# Mutating a minibinder against the organic hydroperoxide resistance transcriptional regulator

Our target was the bacterial organic hydroperoxide resistance transcriptional regulator.

Target sequence: MEHHEHDGPEPLLNLDNQLCFAVYATEHAFQRAYKPLLAELGLTYPQYLAMMVLWEGKPLTVNELGRRLGLDSGTLSPLLKRLEAAGYIRRQRGREDERRVDLALTEKGRAAQAKARNVAAAIALKTGCSLDQAQSLLSELNALRKRLLAPAG

Starting binder: DRRRRRIERMLYERVKDDPLARRAFEILMELLDELDEAGELSEEEYAERVLFFARVVIDSEEIERRIRRILRQ

Modelled complex:
């Protein structure tokens, strides 16, 4: 904690001392860094995150994707509609359970994975992190998220 | 450093016709410059970054071997 004029009466309320702001600002910095790179794929950042789950290759439903990304249906449905309209994915209702909507990659969606490797590499380089630094940050952020989402009691 | 310039030319030539890979190379060069200006670009740090690029962006074991050979000179 640095001491100077603005640090006086409420140091715990100083924005520069807030973990929540550090995470907030960092997430926005990632979105900004990704934007020009993802333009080459025609993807927004949330669409890119959805595609990363699909590229893992396992069968996937809309509900499973939402749980994986922490997105509700109101956010996820328009995103998937746009991905389908752009030709990256196909959505299909389950024959036995119409509430289940299955997701599949199209040929265009599978082909985009190679370009995504270059996007991921560019971002890794942009962070400046070594492999060890990146792994440490990931571990600590995951632990923090787990604690914040834990039930109060 | 003539070894580093040789490595960097080699990497550029492999990616110059791929817009995303070329952008990744530009970002690599920016990172190396930043580390150098901060006094943080040891031989080990340099090797880590260029070998990462060769492995992930170029995906070539041959290029990785050539980099290691050049750095030993």
């Amino acid at each position: 904690m640095e001491h100077h004029e603005h640090d006086g009466p409420e140091p715990l309320l100083n924005l520069d001392n807030q973990l929540c702001f550090a995470v907030y600002a960092t997430e926005h910095a990632f979105q900004r860094a990704y934007k020009p790179l993802l333009a080459e794929l025609g993807l927004t950042y949330p669409q890119y995150l959805a595609m990363m789950v699909l590229w893992e290759g396992k069968p996937l439903t809309v509900n499973e994707l939402g749980r994986r990304l922490g997105l509700d249906s109101g956010t996820l449905s328009p995103l998937l509609k746009r991905l389908e309209a752009a030709g990256y994915i196909r959505r299909q209702r389950g024959r036995e359970d119409e509430r289940r909507v299955d997701l599949a990659l199209t040929e265009k969606g599978r082909a985009a994975q190679a370009k995504a490797r270059n996007v991921a590499a560019a971002i890794a380089l942009k962070t400046g992190c070594s492999l060890d630094q990146a792994q440490s940050l990931l571990s600590e952020l995951n632990a923090l998220r787990k604690r914040l989402l834990a039930p109060a009691g | 450093d003539r070894r580093r310039r040789r490595i960097e030319r080699m990497l550029y030539e492999r990616v110059k016709d791929d817009p995303l890979a070329r952008r990744a190379f530009e970002i690599l060069m920016e990172l190396l410059d930043e580390l150098d200006e901060a006094g943080e670009l040891s031989e080990e740090e340099y090797a880590e970054r260029v070998l990462f690029f060769a492995r992930v962006v170029i995906d070539s074991e041959e290029i990785e071997r050539r980099i290691r050979r050049i750095l030993r000179q």

Every structure and binding effect here was computed, and would need confirming by experiment.

## L to Y at position 20, A to I at position 24

We began by enlarging two residues on the binder's second helix. L20 sat among the target's L37, E40, K115 and V119, while A24 rested on target A122.

Predicted affinity decreased sharply, and the variant had no reliable placement on the target. Probably at least one side chain had outgrown its space.

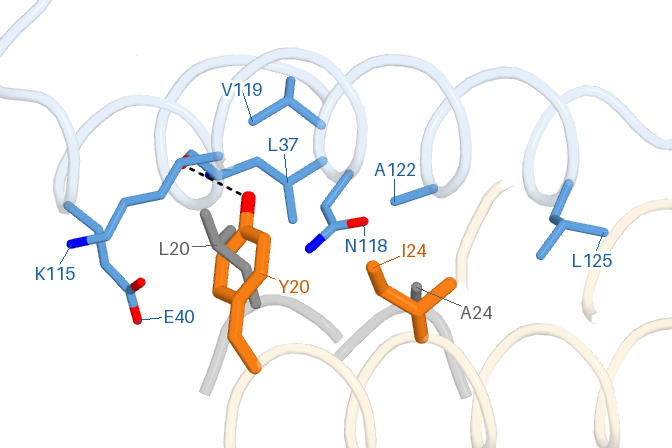
Mutations at positions 20 and 24 near target L37, V119 and A122, with old side chains gray, new ones orange and target residues blue. The close-ups each come from a single predicted structure, whose polar contacts are dashed; a bond that most other predictions lack is treated as absent in the text.

## R to P at position 49, V to S at position 56

Next came the binder's third helix, where R49 hydrogen-bonded to the backbone of target G128 and C129, and V56 leaned on target A121.

The predicted effect was negative. Proline only grazed target L125, and serine brushed target N118 and A121. The backbone bonds from binder positions 48 and 49 disappeared, and proline may also have distorted the helix.

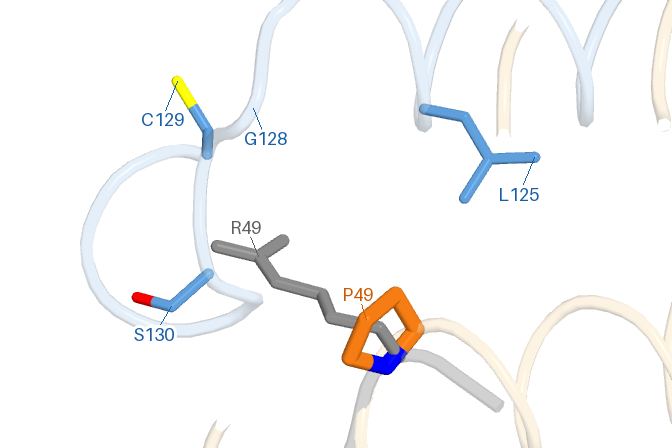
R to P at position 49, beside target L125, G128 and C129.

## E to Y at position 48, R to Q at position 55, V to L at position 56

In the starting binder, E48 hydrogen-bonded to the backbone of target L131, R55 had no stable partner, and V56 met target A121.

This variant was predicted to be very harmful. Y48 and L56 made only glancing contacts, and Q55 none that lasted. Binder D59 gained a salt bridge to target R117, apparently too little to offset the lost bond and packing.

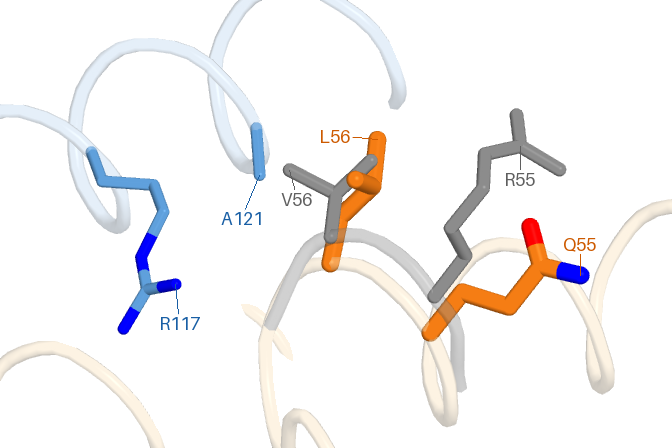
Mutations at positions 55 and 56, near target R117 and A121.

## D to H at position 18, F to L at position 52

Here a loop residue, D18, which skimmed target N118, changed alongside F52, whose ring lay across target A121, A124 and L125.

Predicted affinity decreased steeply, and no convincing complex emerged. Alanines leave a shallow surface that a broad ring may cover better than leucine, although the loop mutation could have contributed.

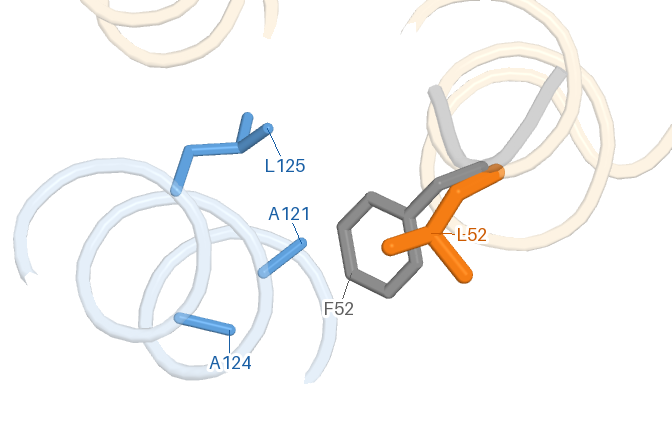
F to L at position 52, facing target A121, A124 and L125.

## L to K at position 31, F to S at position 52

Two hydrophobic binder residues now became polar. L31 had touched target L125 and G128, and F52 had also helped cover that leucine.

The predicted effect was strongly negative, leaving the binding arrangement uncertain. Lysine is costly to bury and serine covers little, so the pair likely dismantled the packing around target L125.

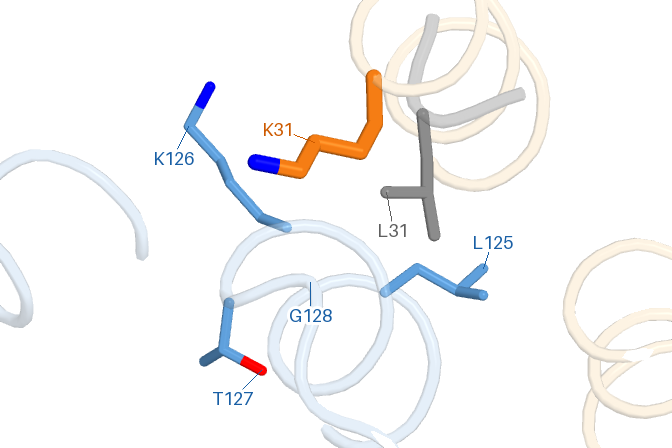
L to K at position 31, near target L125 and G128.

## L to F at position 31, E to M at position 48

What about hydrophobic replacements? Phenylalanine took over from L31, beside target L125 and G128, and methionine from E48, which bonded to the backbone of target L131.

The pair was predicted to be highly harmful, and the binder could not be placed with confidence. The ring may have been too bulky, and methionine could not reproduce glutamate's hydrogen bonding.

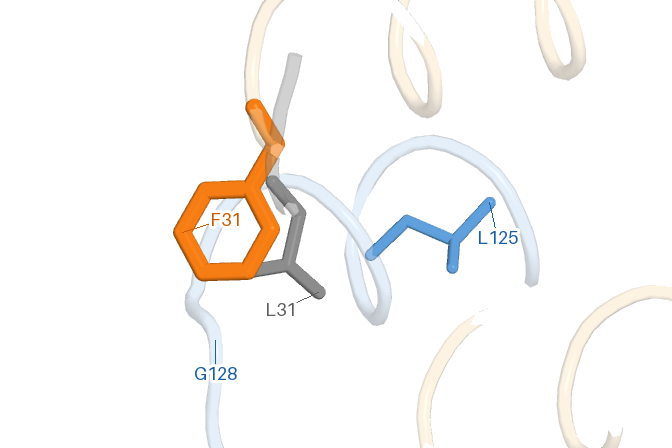
L to F at position 31, beside target L125 and G128.

## R to M at position 23, I to E at position 27

This variant removed one charge and added another a helical turn away. R23 lay against target L37, and I27 against target A122, L125 and K126.

Predicted affinity increased, making this the current lead. M23 reached both P36 and L37 on the target, while E27 gave up target L125 but formed a salt bridge with target K126. Binder L20 picked up target L41, although E48 lost its backbone bond and V56 its packing. Either the nonpolar fit or the charge pairing could have driven the gain.

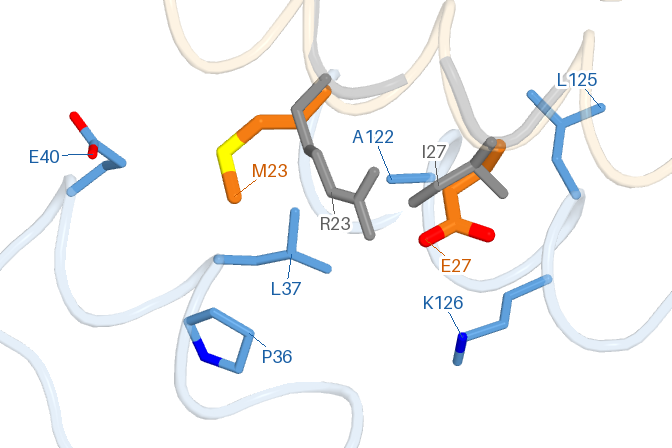
Mutations at positions 23 and 27, with target P36, L37 and K126.

## E to L at position 8, P to K at position 19

With M23 and E27 retained, we came to E8, which had no lasting target contact, and P19, which just brushed target E40.

The predicted effect was positive, and both mutations joined the current lead. K19 packed against target E40 and formed a salt bridge with it, while L8 stayed unengaged and L20 let go of target L41. The new charge pair seemed the likeliest cause, though it was never tested alone.

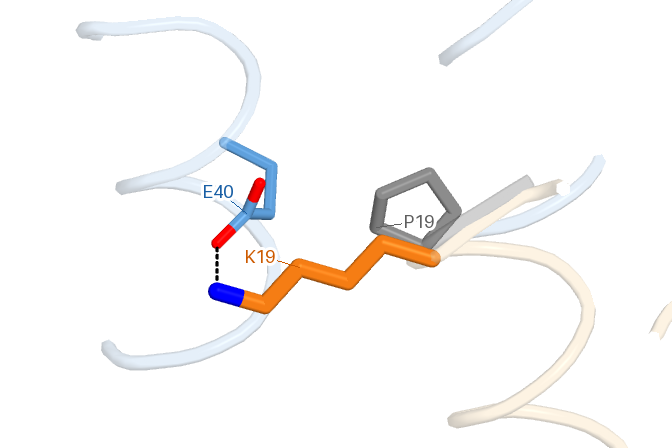
P to K at position 19, opposite target E40.

## E to Q at position 27, L to Y at position 31

Binder E27, salt-bridged to target K126, became neutral, while L31, against target L125 and G128, became aromatic.

We saw a large decrease in predicted affinity. Q27 kept its neighbours but lost the bridge. Y31 gained a hydrogen bond to the backbone of target G128 but left target L125. That bond was presumably a poor trade for a charge pair and hydrophobic packing.

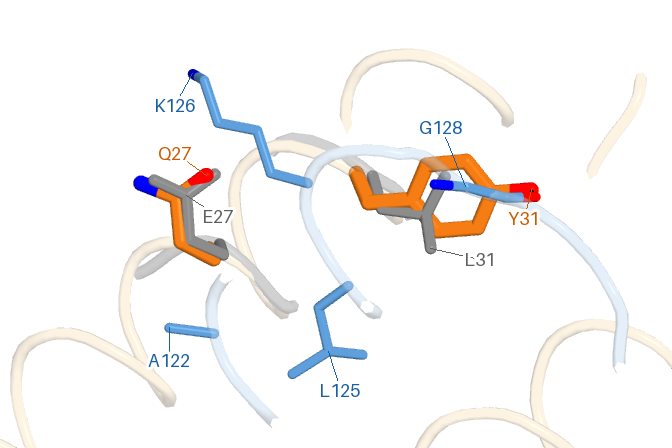
Mutations at positions 27 and 31, near target L125, K126 and G128.

## F to I at position 53, V to Y at position 56

These binder residues were only lightly engaged, F53 with target L125 and V56 with target R117 and A121.

The mutations were predicted to be harmful. I53 settled against target L125, but Y56 merely skimmed target R117, and binder M23 lost target P36. Perhaps the bulky tyrosine shifted the binder.

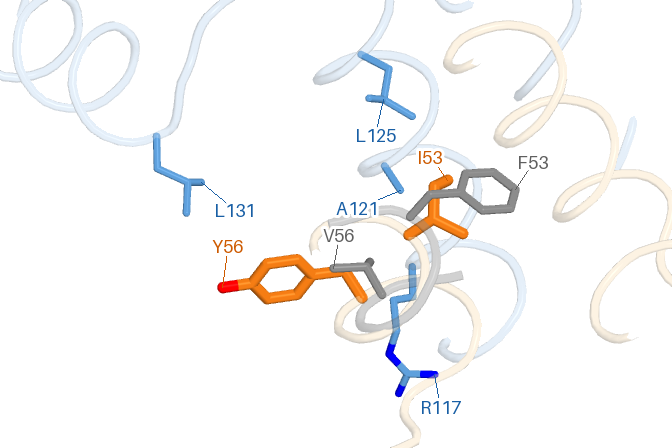
Mutations at positions 53 and 56, with target R117, A121 and L125.

## A to L at position 21, V to Y at position 56

Tyrosine again replaced V56, near target R117 and A121, this time with leucine replacing A21, which grazed target N118.

The predicted effect was strongly negative. L21 packed against target N118 and F53 against target L125, but Y56 remained loosely engaged and E27 lost target A122. Added bulk may have disturbed how the helices sat.

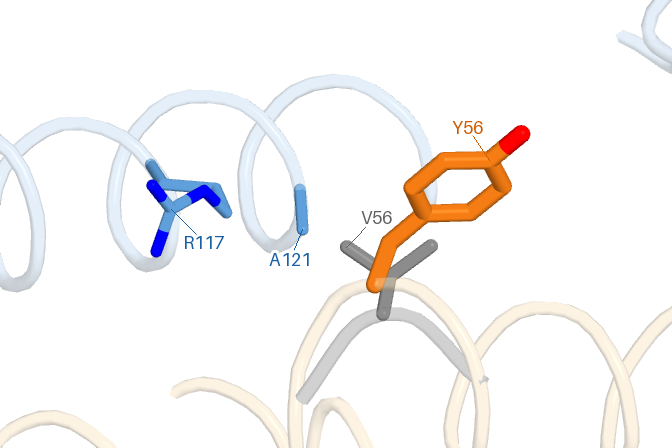
V to Y at position 56, near target R117 and A121.

## L to Y at position 20, A to D at position 21

In the current lead, L20 nestled among target L37, E40, K115, N118 and V119, with A21 lightly touching that same asparagine.

Predicted affinity decreased greatly, with no dependable bound arrangement. Both variants carrying Y20 had ended this way, which suggested a site too tight for tyrosine, although each carried a second mutation.

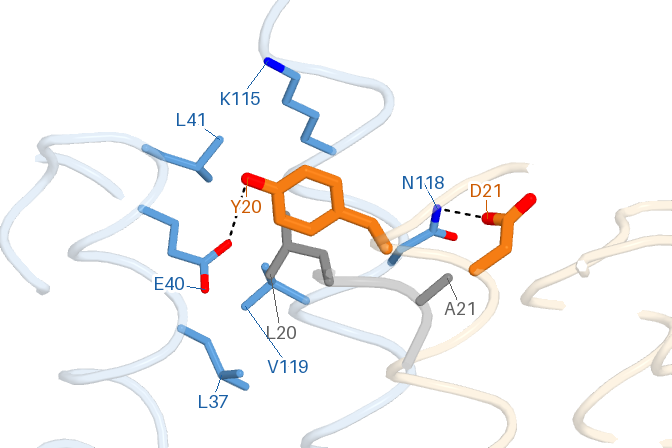
Mutations at positions 20 and 21, among target L37, N118 and V119.

## E to R at position 34, D to Q at position 59, R to A at position 72

None of these binder residues, on the second helix, a loop and the fourth helix respectively, held a persistent target contact.

The combination was predicted to be helpful and became the current lead. R34 only brushed target L125 and K126, Q59 grazed target R117, and A72 stayed unengaged. Such faint contacts did not explain the gain.

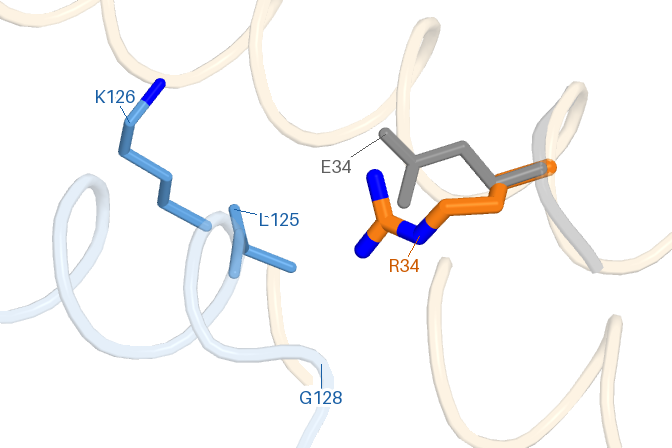
E to R at position 34, near target L125, K126 and G128.

## L to V at position 32, L to R at position 35, R to F at position 49

Binder L32 and L35 had no regular target partners, whereas R49 still bonded to the backbone of target G128 and C129.

This variant was predicted to be harmless but no real advance, so the current lead stayed. F49 lost those bonds, and V32 remained unengaged. However, R35 bonded to the backbone of target G128, and E48 to that of target L131, plausibly compensating.

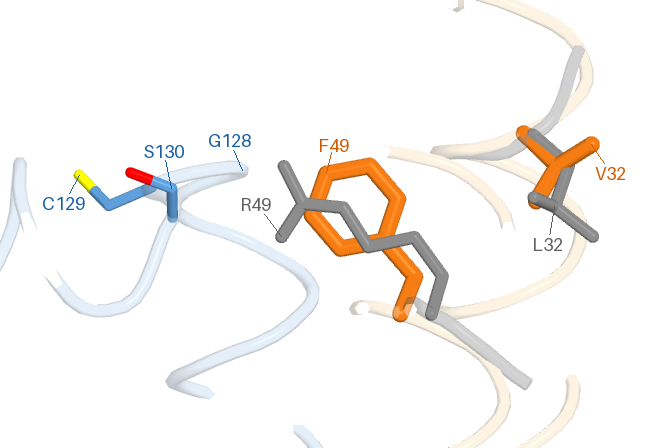
Mutations at positions 32 and 49, with target G128, C129 and S130.

## E to D at position 27, F to K at position 52, V to R at position 57

Beforehand, E27 touched target A122 and paired with target K126, F52 covered target A121 and L125, and V57 skimmed target N118 and A121.

The predicted effect was severely negative, and no trustworthy complex remained. Two positive charges near a largely nonpolar patch were probably costly, and the shorter aspartate may have struggled to reach the target's lysine.

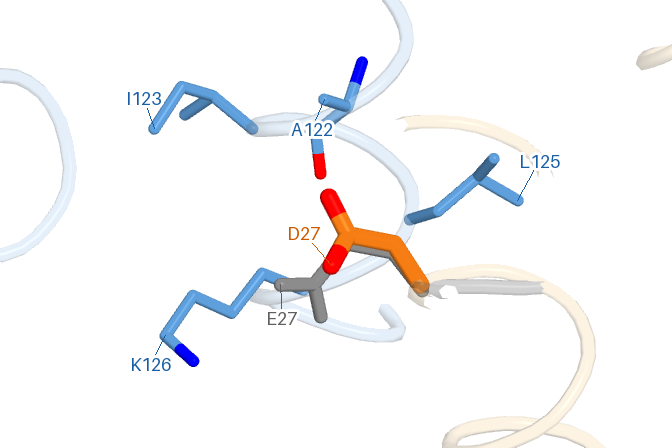
E to D at position 27, overlaid on the earlier design's pose near target A122 and K126.

## L to V at position 20, E to I at position 27

Here L20, surrounded by target L37, E40, K115 and V119, became smaller, and E27, the partner of target K126, reverted to isoleucine.

Predicted affinity decreased. V20 gained target N118 but lost target L37 and K115, while I27 recovered target L125 at the expense of the salt bridge. Shorter reach and lost charge pairing could each have mattered.

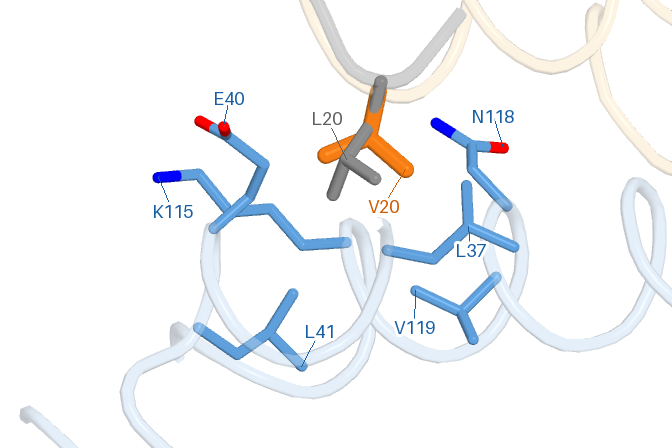
L to V at position 20, among target L37, E40, K115 and V119.

## D to N at position 18, E to R at position 26

This variant replaced two acidic binder residues: D18, which lightly touched target N118, and E26, which had no consistent partner.

Predicted affinity was essentially unchanged, and neither mutation was kept. N18 still grazed target N118 and R26 found no partner, suggesting that these charges mattered little.

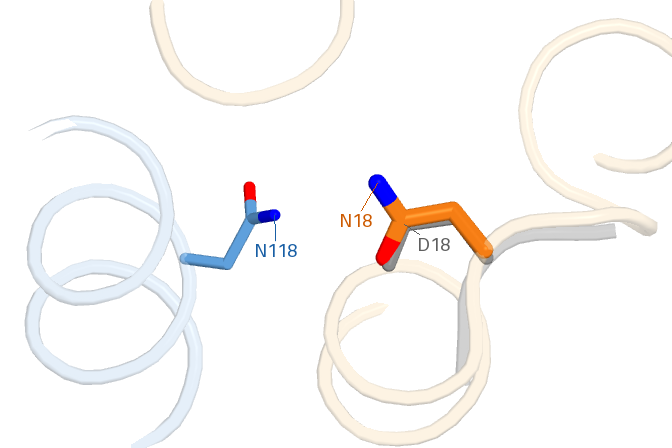
D to N at position 18, beside target N118.

## The final design and what the predictions favored

The best design carried L8, K19, M23, E27, R34, Q59 and A72, and its predicted affinity was far above that of the start.

Final binder: DRRRRRILRMLYERVKDDKLARMAFEELMELLDRLDEAGELSEEEYAERVLFFARVVIQSEEIERRIRRILAQ

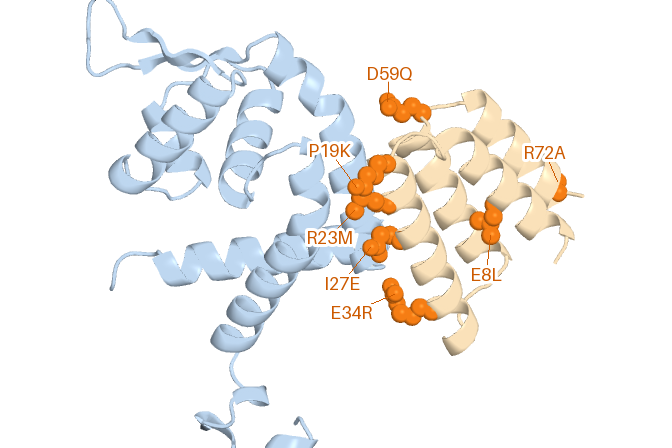
The final complex, with the target pale blue, the binder pale orange and mutated side chains as orange spheres.

So what did this target want? The predictions favored a closely fitted hydrophobic core on the binder's second and third helices. Leucine at position 20 sat by target L37 and V119, a small alanine at 24 faced target A122, and L28, L31 and the aromatic F52 gathered around target L125.

Around that core, they favored methionine at 23 against target P36 and L37, and complementary charges: lysine at 19 for target E40, and glutamate at 27 for target K126. The target backbone near G128 appeared to suit a hydrogen-bond donor, supplied by binder R49 or possibly by arginine at 35.

They disfavored variants with aromatic rings at binder positions 20 or 31, a smaller or polar residue at 52, or extra bulk at 21, 24 or 56. Because mutations always arrived together, each of these preferences remained an inference.